A minibinder for 3-deoxy-D-manno-octulosonic acid transferase

The target is 3-deoxy-D-manno-octulosonic acid transferase from Acidithiobacillales, possibly a single domain of the enzyme. Its sequence is: MDICERFKEFRDRGRLVVYFPNTHTGEEPEAYAVFLALMRVRMGLMVLAPDQEERYEPIYREAIKYHLQTIRHSRLFTSFVPIKTRVYFVETAAVRDAFYGCADFCVPGGSLVGGAVDLAGPIQADCPIVLGPAANDGASKALVAAGGALQADSIAAIPELAKTWLSDPQAARDAARKARDWWQNR

The starting design is a helical minibinder of 70 residues: DDEDDEEDEELFNELVEAIRNGDDDVEEIMEEVMDRMSDKDILRRMMRLDSDDRANIIEAYLDVAEEQDQ

The predicted pose of the binder on its target:
């Protein structure tokens, strides 16, 4: 079964699915702020996959404090994620890469506050990439220069950049294609 | 600056009181909060409140956001 079928109600209604993969310590609060700002552009949900197993339970409990309706991947008992869901929480490293194909774009971990940024996963999945200001490594800069990703100058600027792709999905797909071309020739 | 922080705090407190009282203008006040304050500031102030207040603030935020999406 296609793992993205669980987001069918979101796809059918043109709702946003944004992915925050591999978030590092300190990045989840920033991801929530970005997500709320994105909701002002297009209602939807965030997929959130923290980088380390020992951080899963504390981060889940923190998400509950935000009162954003949250479903854990391991506890989804229905075929579809309900439309009022705001956070889809992924605790299993083995399936992280499978969610890139479900998202309108991703904001990779490491790009919000700092740390290592995985470009291979989203590029190989043709998932459009919006980088936060902390993605200063050579590969990230080269990808942006090749037109394969957008990079915001600040975390607060991410929603406005994303808006251009939400209004023009072909531009997002074109960027993903350029990212794949860049990756193959790097 | 300090003056903007004091005005933001007063506006945020107005939101919280409207929520607690069940006032008719909660969404109007929330819209003003969302226009003047960053989402990070809204979340930071919200997280200092009890669970019922946090739930009601997020509900109001999302109600306003949904209206803007339409």
């Amino acid at each position: 079964m296609d793992i993205c079928e669980r987001f069918k109600e979101f796809r059918d209604r043109g709702r946003l699915v944004v992915y925050f993969p591999n978030t590092h310590t300190g990045e989840e609060p920033e991801a929530y702020a970005v997500f709320l700002a994105l909701m002002r552009v297009r209602m939807g949900l965030m997929v959130l996959a923290p980088d380390q197993e020992e951080r899963y339970e504390p981060i889940y409990r923190e998400a509950i404090k935000y009162h954003l309706q949250t479903i854990r991947h391991s506890r989804l008992f229905t075929s579809f994620v309900p439309i009022k869901t705001r956070v889809y929480f992924v605790e299993t490293a083995a399936v992280r890469d499978a969610f890139y194909g479900c998202a309108d774009f991703c904001v990779p971990g490491g790009s919000l506050v700092g740390g290592a940024v995985d470009l291979a996963g989203p590029i190989q999945a043709d998932c459009p990439i919006v980088l936060g200001p902390a993605a200063n490594d050579g590969a990230s800069k080269a990808l942006v220069a090749a037109g394969g990703a957008l990079q915001a100058d600040s975390i607060a600027a991410i929603p406005e950049l994303a808006k251009t792709w939400l209004s023009d999905p072909q531009a997002a797909r074109d960027a993903a294609r350029k990212a794949r071309d860049w990756w193959q020739n790097r | 600056d300090d003056e903007d922080d004091e005005e933001d705090e007063e506006l945020f407190n107005e939101l919280v009181e409207a929520i607690r009282n069940g006032d008719d203008d909660v969404e109007e006040i929330m819209e003003e909060v969302m226009d003047r304050m960053s989402d990070k500031d809204i979340l930071r102030r919200m997280m200092r409140l009890d669970s019922d207040d946090r739930a009601n603030i997020i509900e109001a935020y999302l109600d306003v956001a949904e209206e803007q999406d339409q």

The target's site combines a helical stretch bearing A33, L36, M39 and R40 with a second segment, K65 to L68, where a helix runs into a loop. It offers nonpolar surface, basic side chains and accessible backbone groups. Nothing here has been measured: all structures and outcomes come from computational prediction. Each candidate is made from and compared with the incumbent, the best design so far.

With D35E+R54D+Q68E+D69K, predicted affinity decreases sharply. In the incumbent, binder D35 and D69 form salt bridges with target R40 and R15, respectively, and binder R54 hydrogen-bonds to the backbone of target K65. Reversing the charges at 54 and 69 plausibly disrupts this arrangement, but the candidate cannot be placed reliably, so the cause is uncertain.

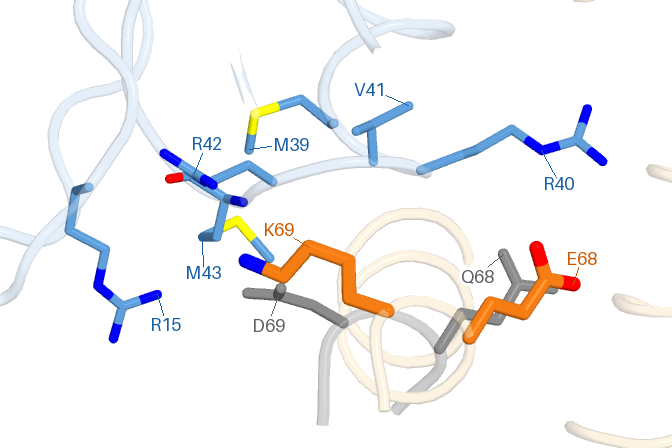
D69K and Q68E are shown near target R15, R40 and M43, with old side chains gray, new ones orange and target residues blue. The close-ups each come from a single predicted structure, whose polar contacts are dashed; only those that persist from model to model count as bonds in the text.

The candidate Y61Q+Q68Y is predicted to bind worse. Binder Y61, on helix 4, lies against target L36 and R40 and hydrogen-bonds to the L36 backbone, whereas glutamine only grazes L36. The new tyrosine at 68 hardly reaches target R40, and the salt bridge from binder D35 disappears. Losing Y61 is the likelier cause.

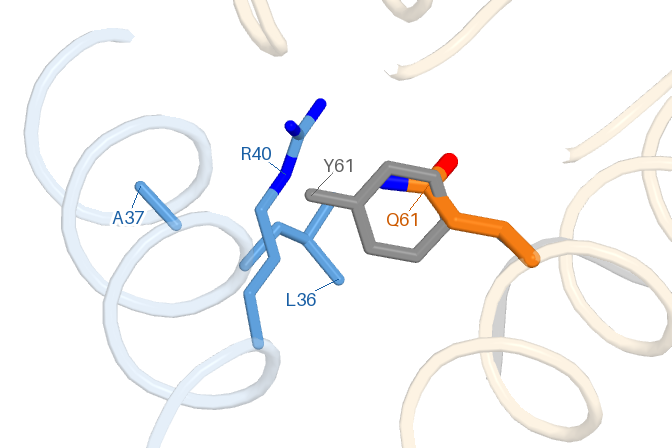
Y61Q is shown beside target L36, A37 and R40.

Under L43F+Y61E+L62M+E66K, the modelled interface deteriorates severely. No dependable arrangement of the complex emerges. The replacements alter both Y61 and the binder's L43, which rests on target Y32, A33, L36 and Y66, so several well-seated positions change at once and their effects cannot be separated.

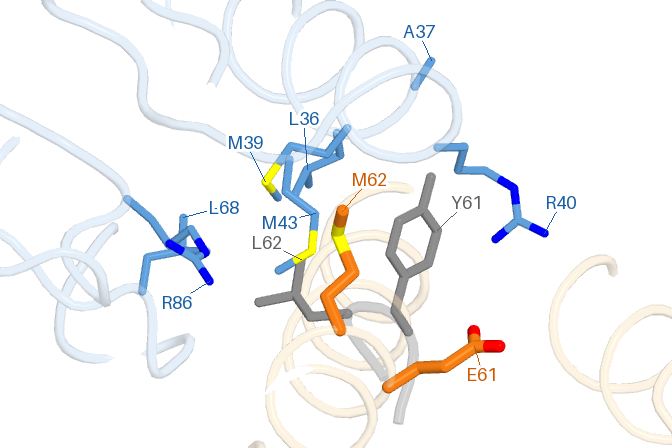
L62M and Y61E appear with target L36, M39, R40 and R86.

Combining M47F+A55P is expected to hurt greatly. Binder F47 keeps the methionine's contact with target Y66 but not with K65. P55 scarcely meets target H67, and binder S51 loses its hydrogen bonds to that histidine, losses that new contacts elsewhere do not offset. Proline lacks an amide hydrogen and may distort this part of helix 4.

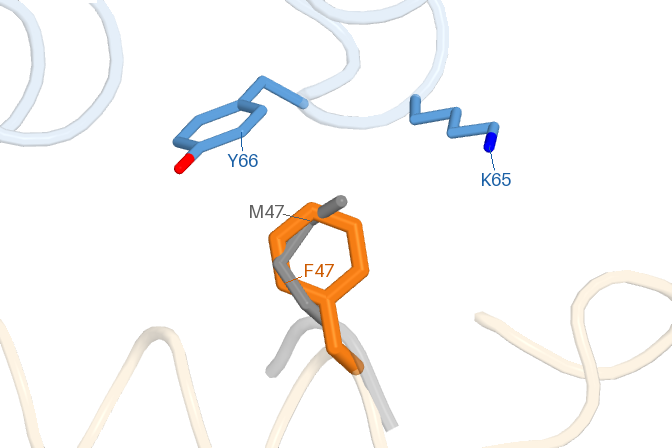
M47F is shown against target K65 and Y66.

For M47F+Y61E, predicted affinity again decreases steeply. There is no trustworthy placement to inspect. Exchanging the aromatic ring at 61 for a carboxylate near target L36 is a plausible liability, although this pair isolates neither replacement.

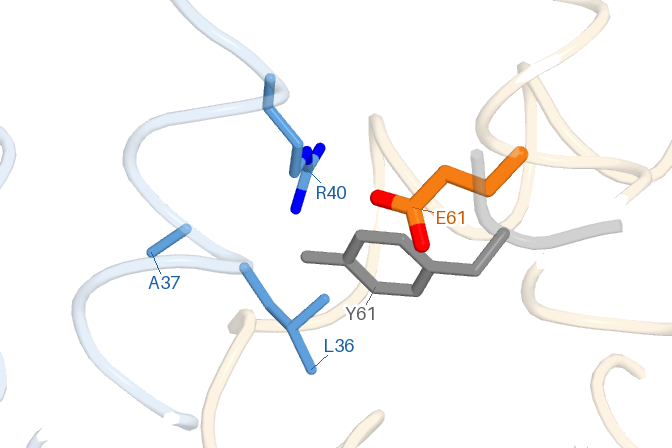
Y61E appears beside target L36, A37 and R40.

With A55K+I58M, the modelled interface improves, and the candidate becomes the incumbent. On helix 4, binder I58 only brushes target L36, Y66, H67 and L68, while methionine settles against them all. K55 touches target H67, as alanine does. The longer, unbranched methionine probably fills space between the site's two segments, though lysine may contribute too.

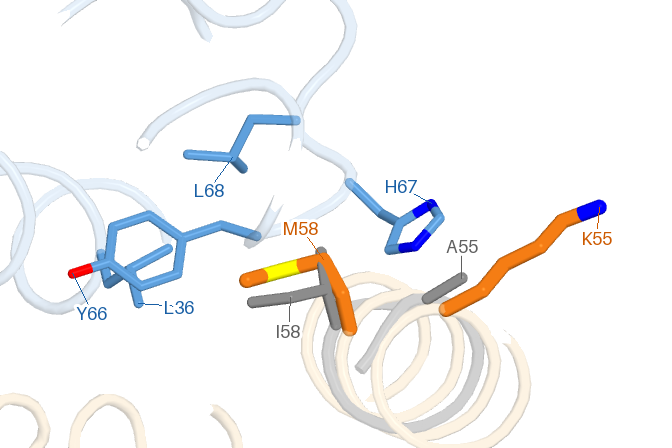
I58M and A55K are shown with target L36, Y66, H67 and L68.

The single replacement D39M increases predicted affinity and is carried forward. The aspartate, on binder helix 3, sits against target A33, L36 and A37, and methionine retains A33 and L36. Since no new partner appears, the benefit seems to lie in covering a nonpolar patch with a nonpolar side chain, avoiding the cost of stripping water from a charge.

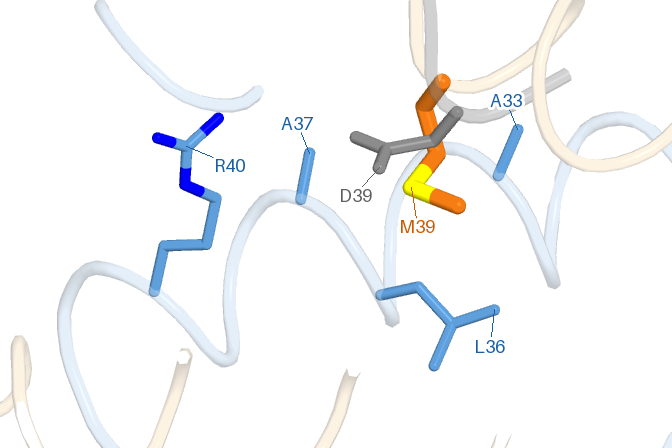
Binder D39M appears with target A33, L36, A37 and R40.

A candidate carrying only L43D is predicted to bind far worse. The incumbent's leucine, on helix 3, nestles among target A33, L36 and Y66; with aspartate, no reliable complex is found. This appears to be the converse of D39M, placing a carboxylate on the same hydrophobic surface.

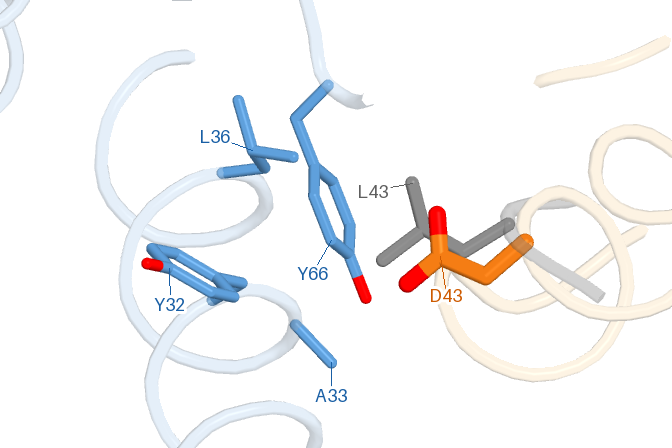
L43D, overlaid on the incumbent's pose, is shown with target Y32, A33, L36 and Y66.

M34I leaves predicted affinity essentially unchanged, and the incumbent stays. Isoleucine on binder helix 2 still leans on target R40, but the hydrogen bond from this position's backbone and the salt bridge from binder D35 are gone. The contacts do not explain why these losses cost so little.

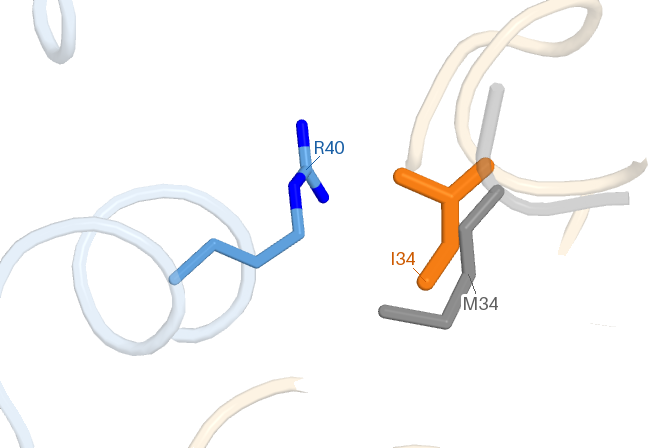
M34I is shown next to target R40.

The modelled interface deteriorates markedly with D35E+M46Q+M58A+L62Q. Alanine at binder 58 no longer reaches target L36 and L68, Q46 makes only glancing contact with target Y66, and E35 does not preserve the salt bridge to target R40. Lost hydrophobic packing is a reasonable explanation, but no single replacement can be blamed.

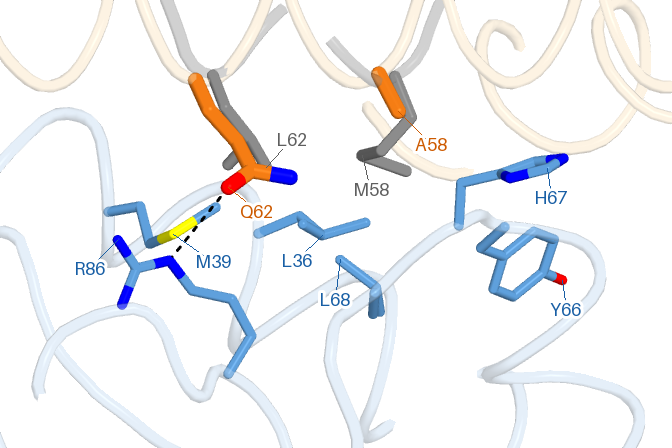
L62Q and M58A appear with target L36, M39, H67 and L68.

D35Q+K55N+M58W+Q68T is expected to hurt badly. In the incumbent, binder D35 and Q68 make polar contacts with target R40, and K55 lies against target H67. The candidate has no credible docked position. Tryptophan may be too bulky for the space methionine occupies, though the other replacements could matter as much.

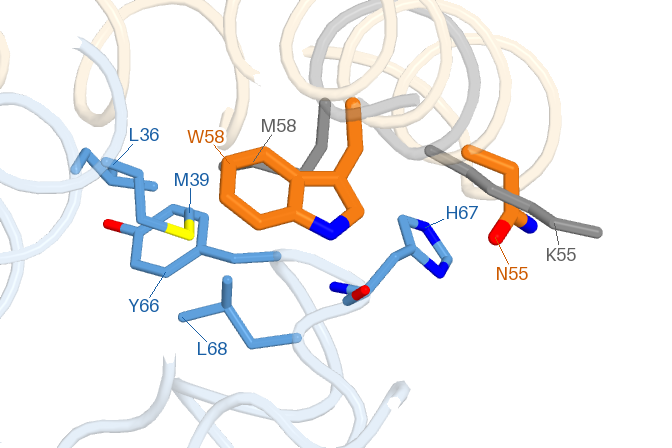
M58W and K55N are shown among target L36, Y66, H67 and L68.

With M58R alone, predicted affinity decreases greatly. Arginine contacts target H67 and hydrogen-bonds to its backbone, but gives up methionine's packing against target L36 and L68. Position 58 is isolated here, and the result suggests that a charged group with a new hydrogen bond is a poor substitute for nonpolar contact with these leucines.

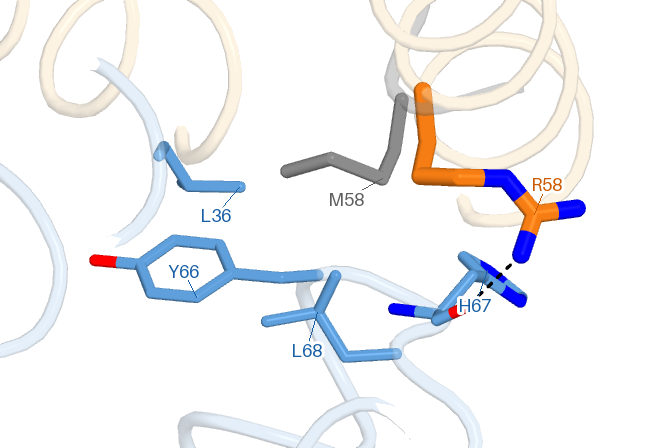
M58R appears with target L36, Y66, H67 and L68.

The combination M46W+Y61F+L62I+E66N is predicted to bind much worse. Binder W46 makes no lasting contact with the target, and N66 largely withdraws from target M43. F61 retains the ring's packing and adds target M39, but the hydrogen bond to the target L36 backbone disappears along with the hydroxyl. Any of these losses may contribute.

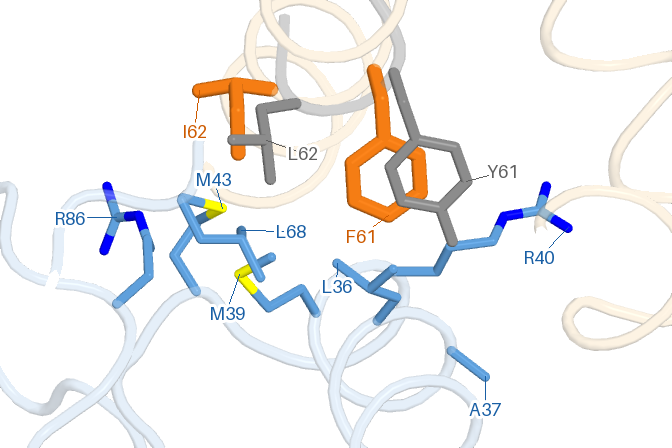
Y61F and L62I are shown near target L36, M39, R40 and M43.

D35G+R54L brings a large decrease in predicted affinity. The complex is too uncertain to read contacts from. Glycine cannot form the salt bridge to target R40 and may loosen binder helix 2, while a leucine side chain cannot reproduce arginine's hydrogen bond to the target K65 backbone.

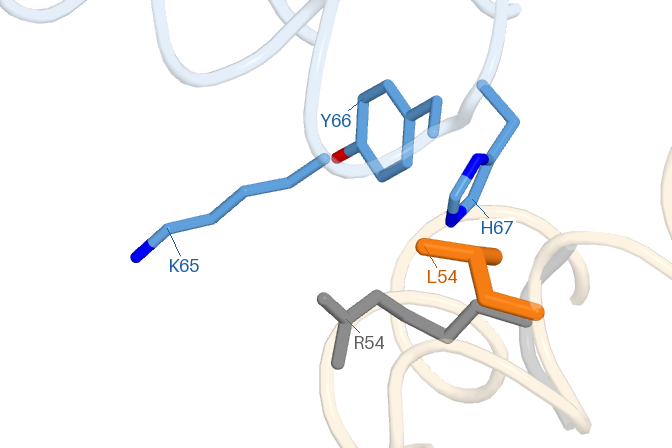
R54L appears beside target K65, Y66 and H67.

The combination M46Y+M47F+I57V+D69S is predicted to bind better and becomes the incumbent. On helix 3, binder Y46 keeps contact with target Y66 and adds hydrogen bonds to the backbone of K65 and Y66, while F47 covers both residues as methionine does. In the binder's tail, S69 trades contact with target M43 for a backbone-to-backbone hydrogen bond with R40, and binder Q70 pairs likewise with target V41. Position 57 makes no steady contact before or after. The new backbone bonds may account for the gain, though none is tested alone. F47, also present in two rejected candidates, is evidently tolerated here.

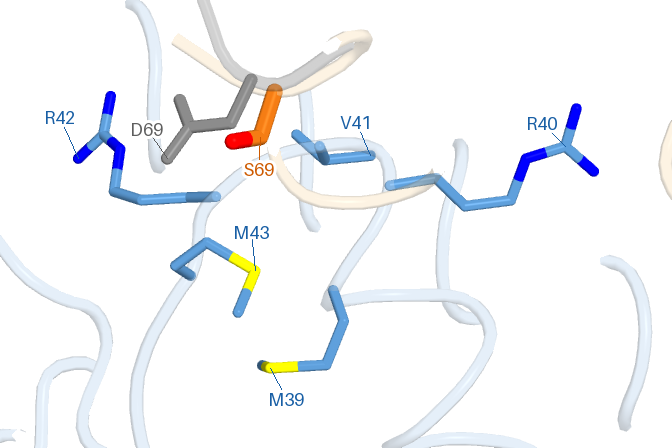
D69S is shown with target R40, V41, R42 and M43.

With M58Y+Y61W, the modelled interface deteriorates substantially. Binder Y58 touches target H67 and L68 but leaves L36, and W61 spreads over more surface without the hydrogen bond to the target L36 backbone. Binder Y46 and S51 also lose some of their hydrogen bonding, which suggests that the larger rings disturb the fit nearby.

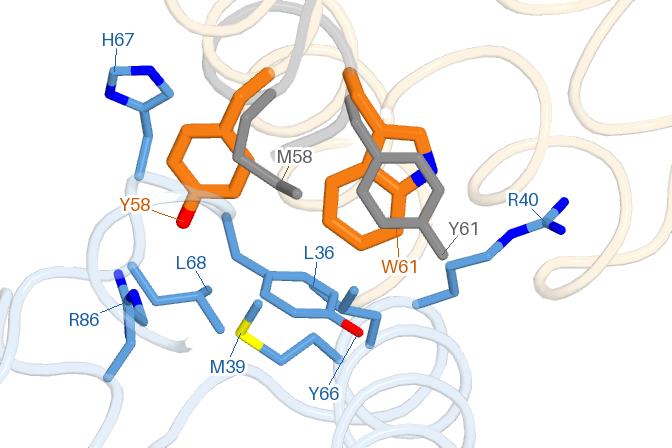
M58Y and Y61W appear with target L36, M39, R40, H67 and L68.

The best design overall carries D39M+M46Y+M47F+A55K+I57V+I58M+D69S and is predicted to bind far better than the start. Its sequence is: DDEDDEEDEELFNELVEAIRNGDDDVEEIMEEVMDRMSMKDILRRYFRLDSDDRKNVMEAYLDVAEEQSQ

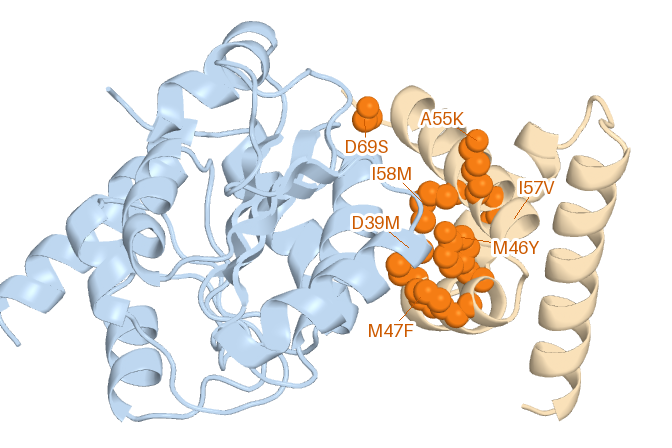
The whole final complex is shown with the target pale blue, the binder pale orange and the side chains that differ from the start as orange spheres.

For this target, the predictions favor nonpolar side chains of moderate size over the patch formed by A33, L36, Y66 and L68. The binder supplies them as methionine at 39, leucine at 43 and methionine at 58, and single replacements show a charged residue faring worse at each. Alanine and large aromatic rings at 58 also appear unsuitable, although they occur only alongside other changes.

Around that core, the predictions favor hydrogen bonds to the target's backbone: binder Y61 to target L36, binder Y46 and R54 to the K65 region, and the binder's tail to R40 and V41. Binder S51 engages target H67, and binder D35 and Q68 engage target R40. The evidence here is less direct because it comes from combined replacements, but every candidate that removes Y61 or R54 is predicted to bind worse. The modelled results argue for keeping both, and for avoiding charge or excess bulk in the hydrophobic core and proline within helix 4.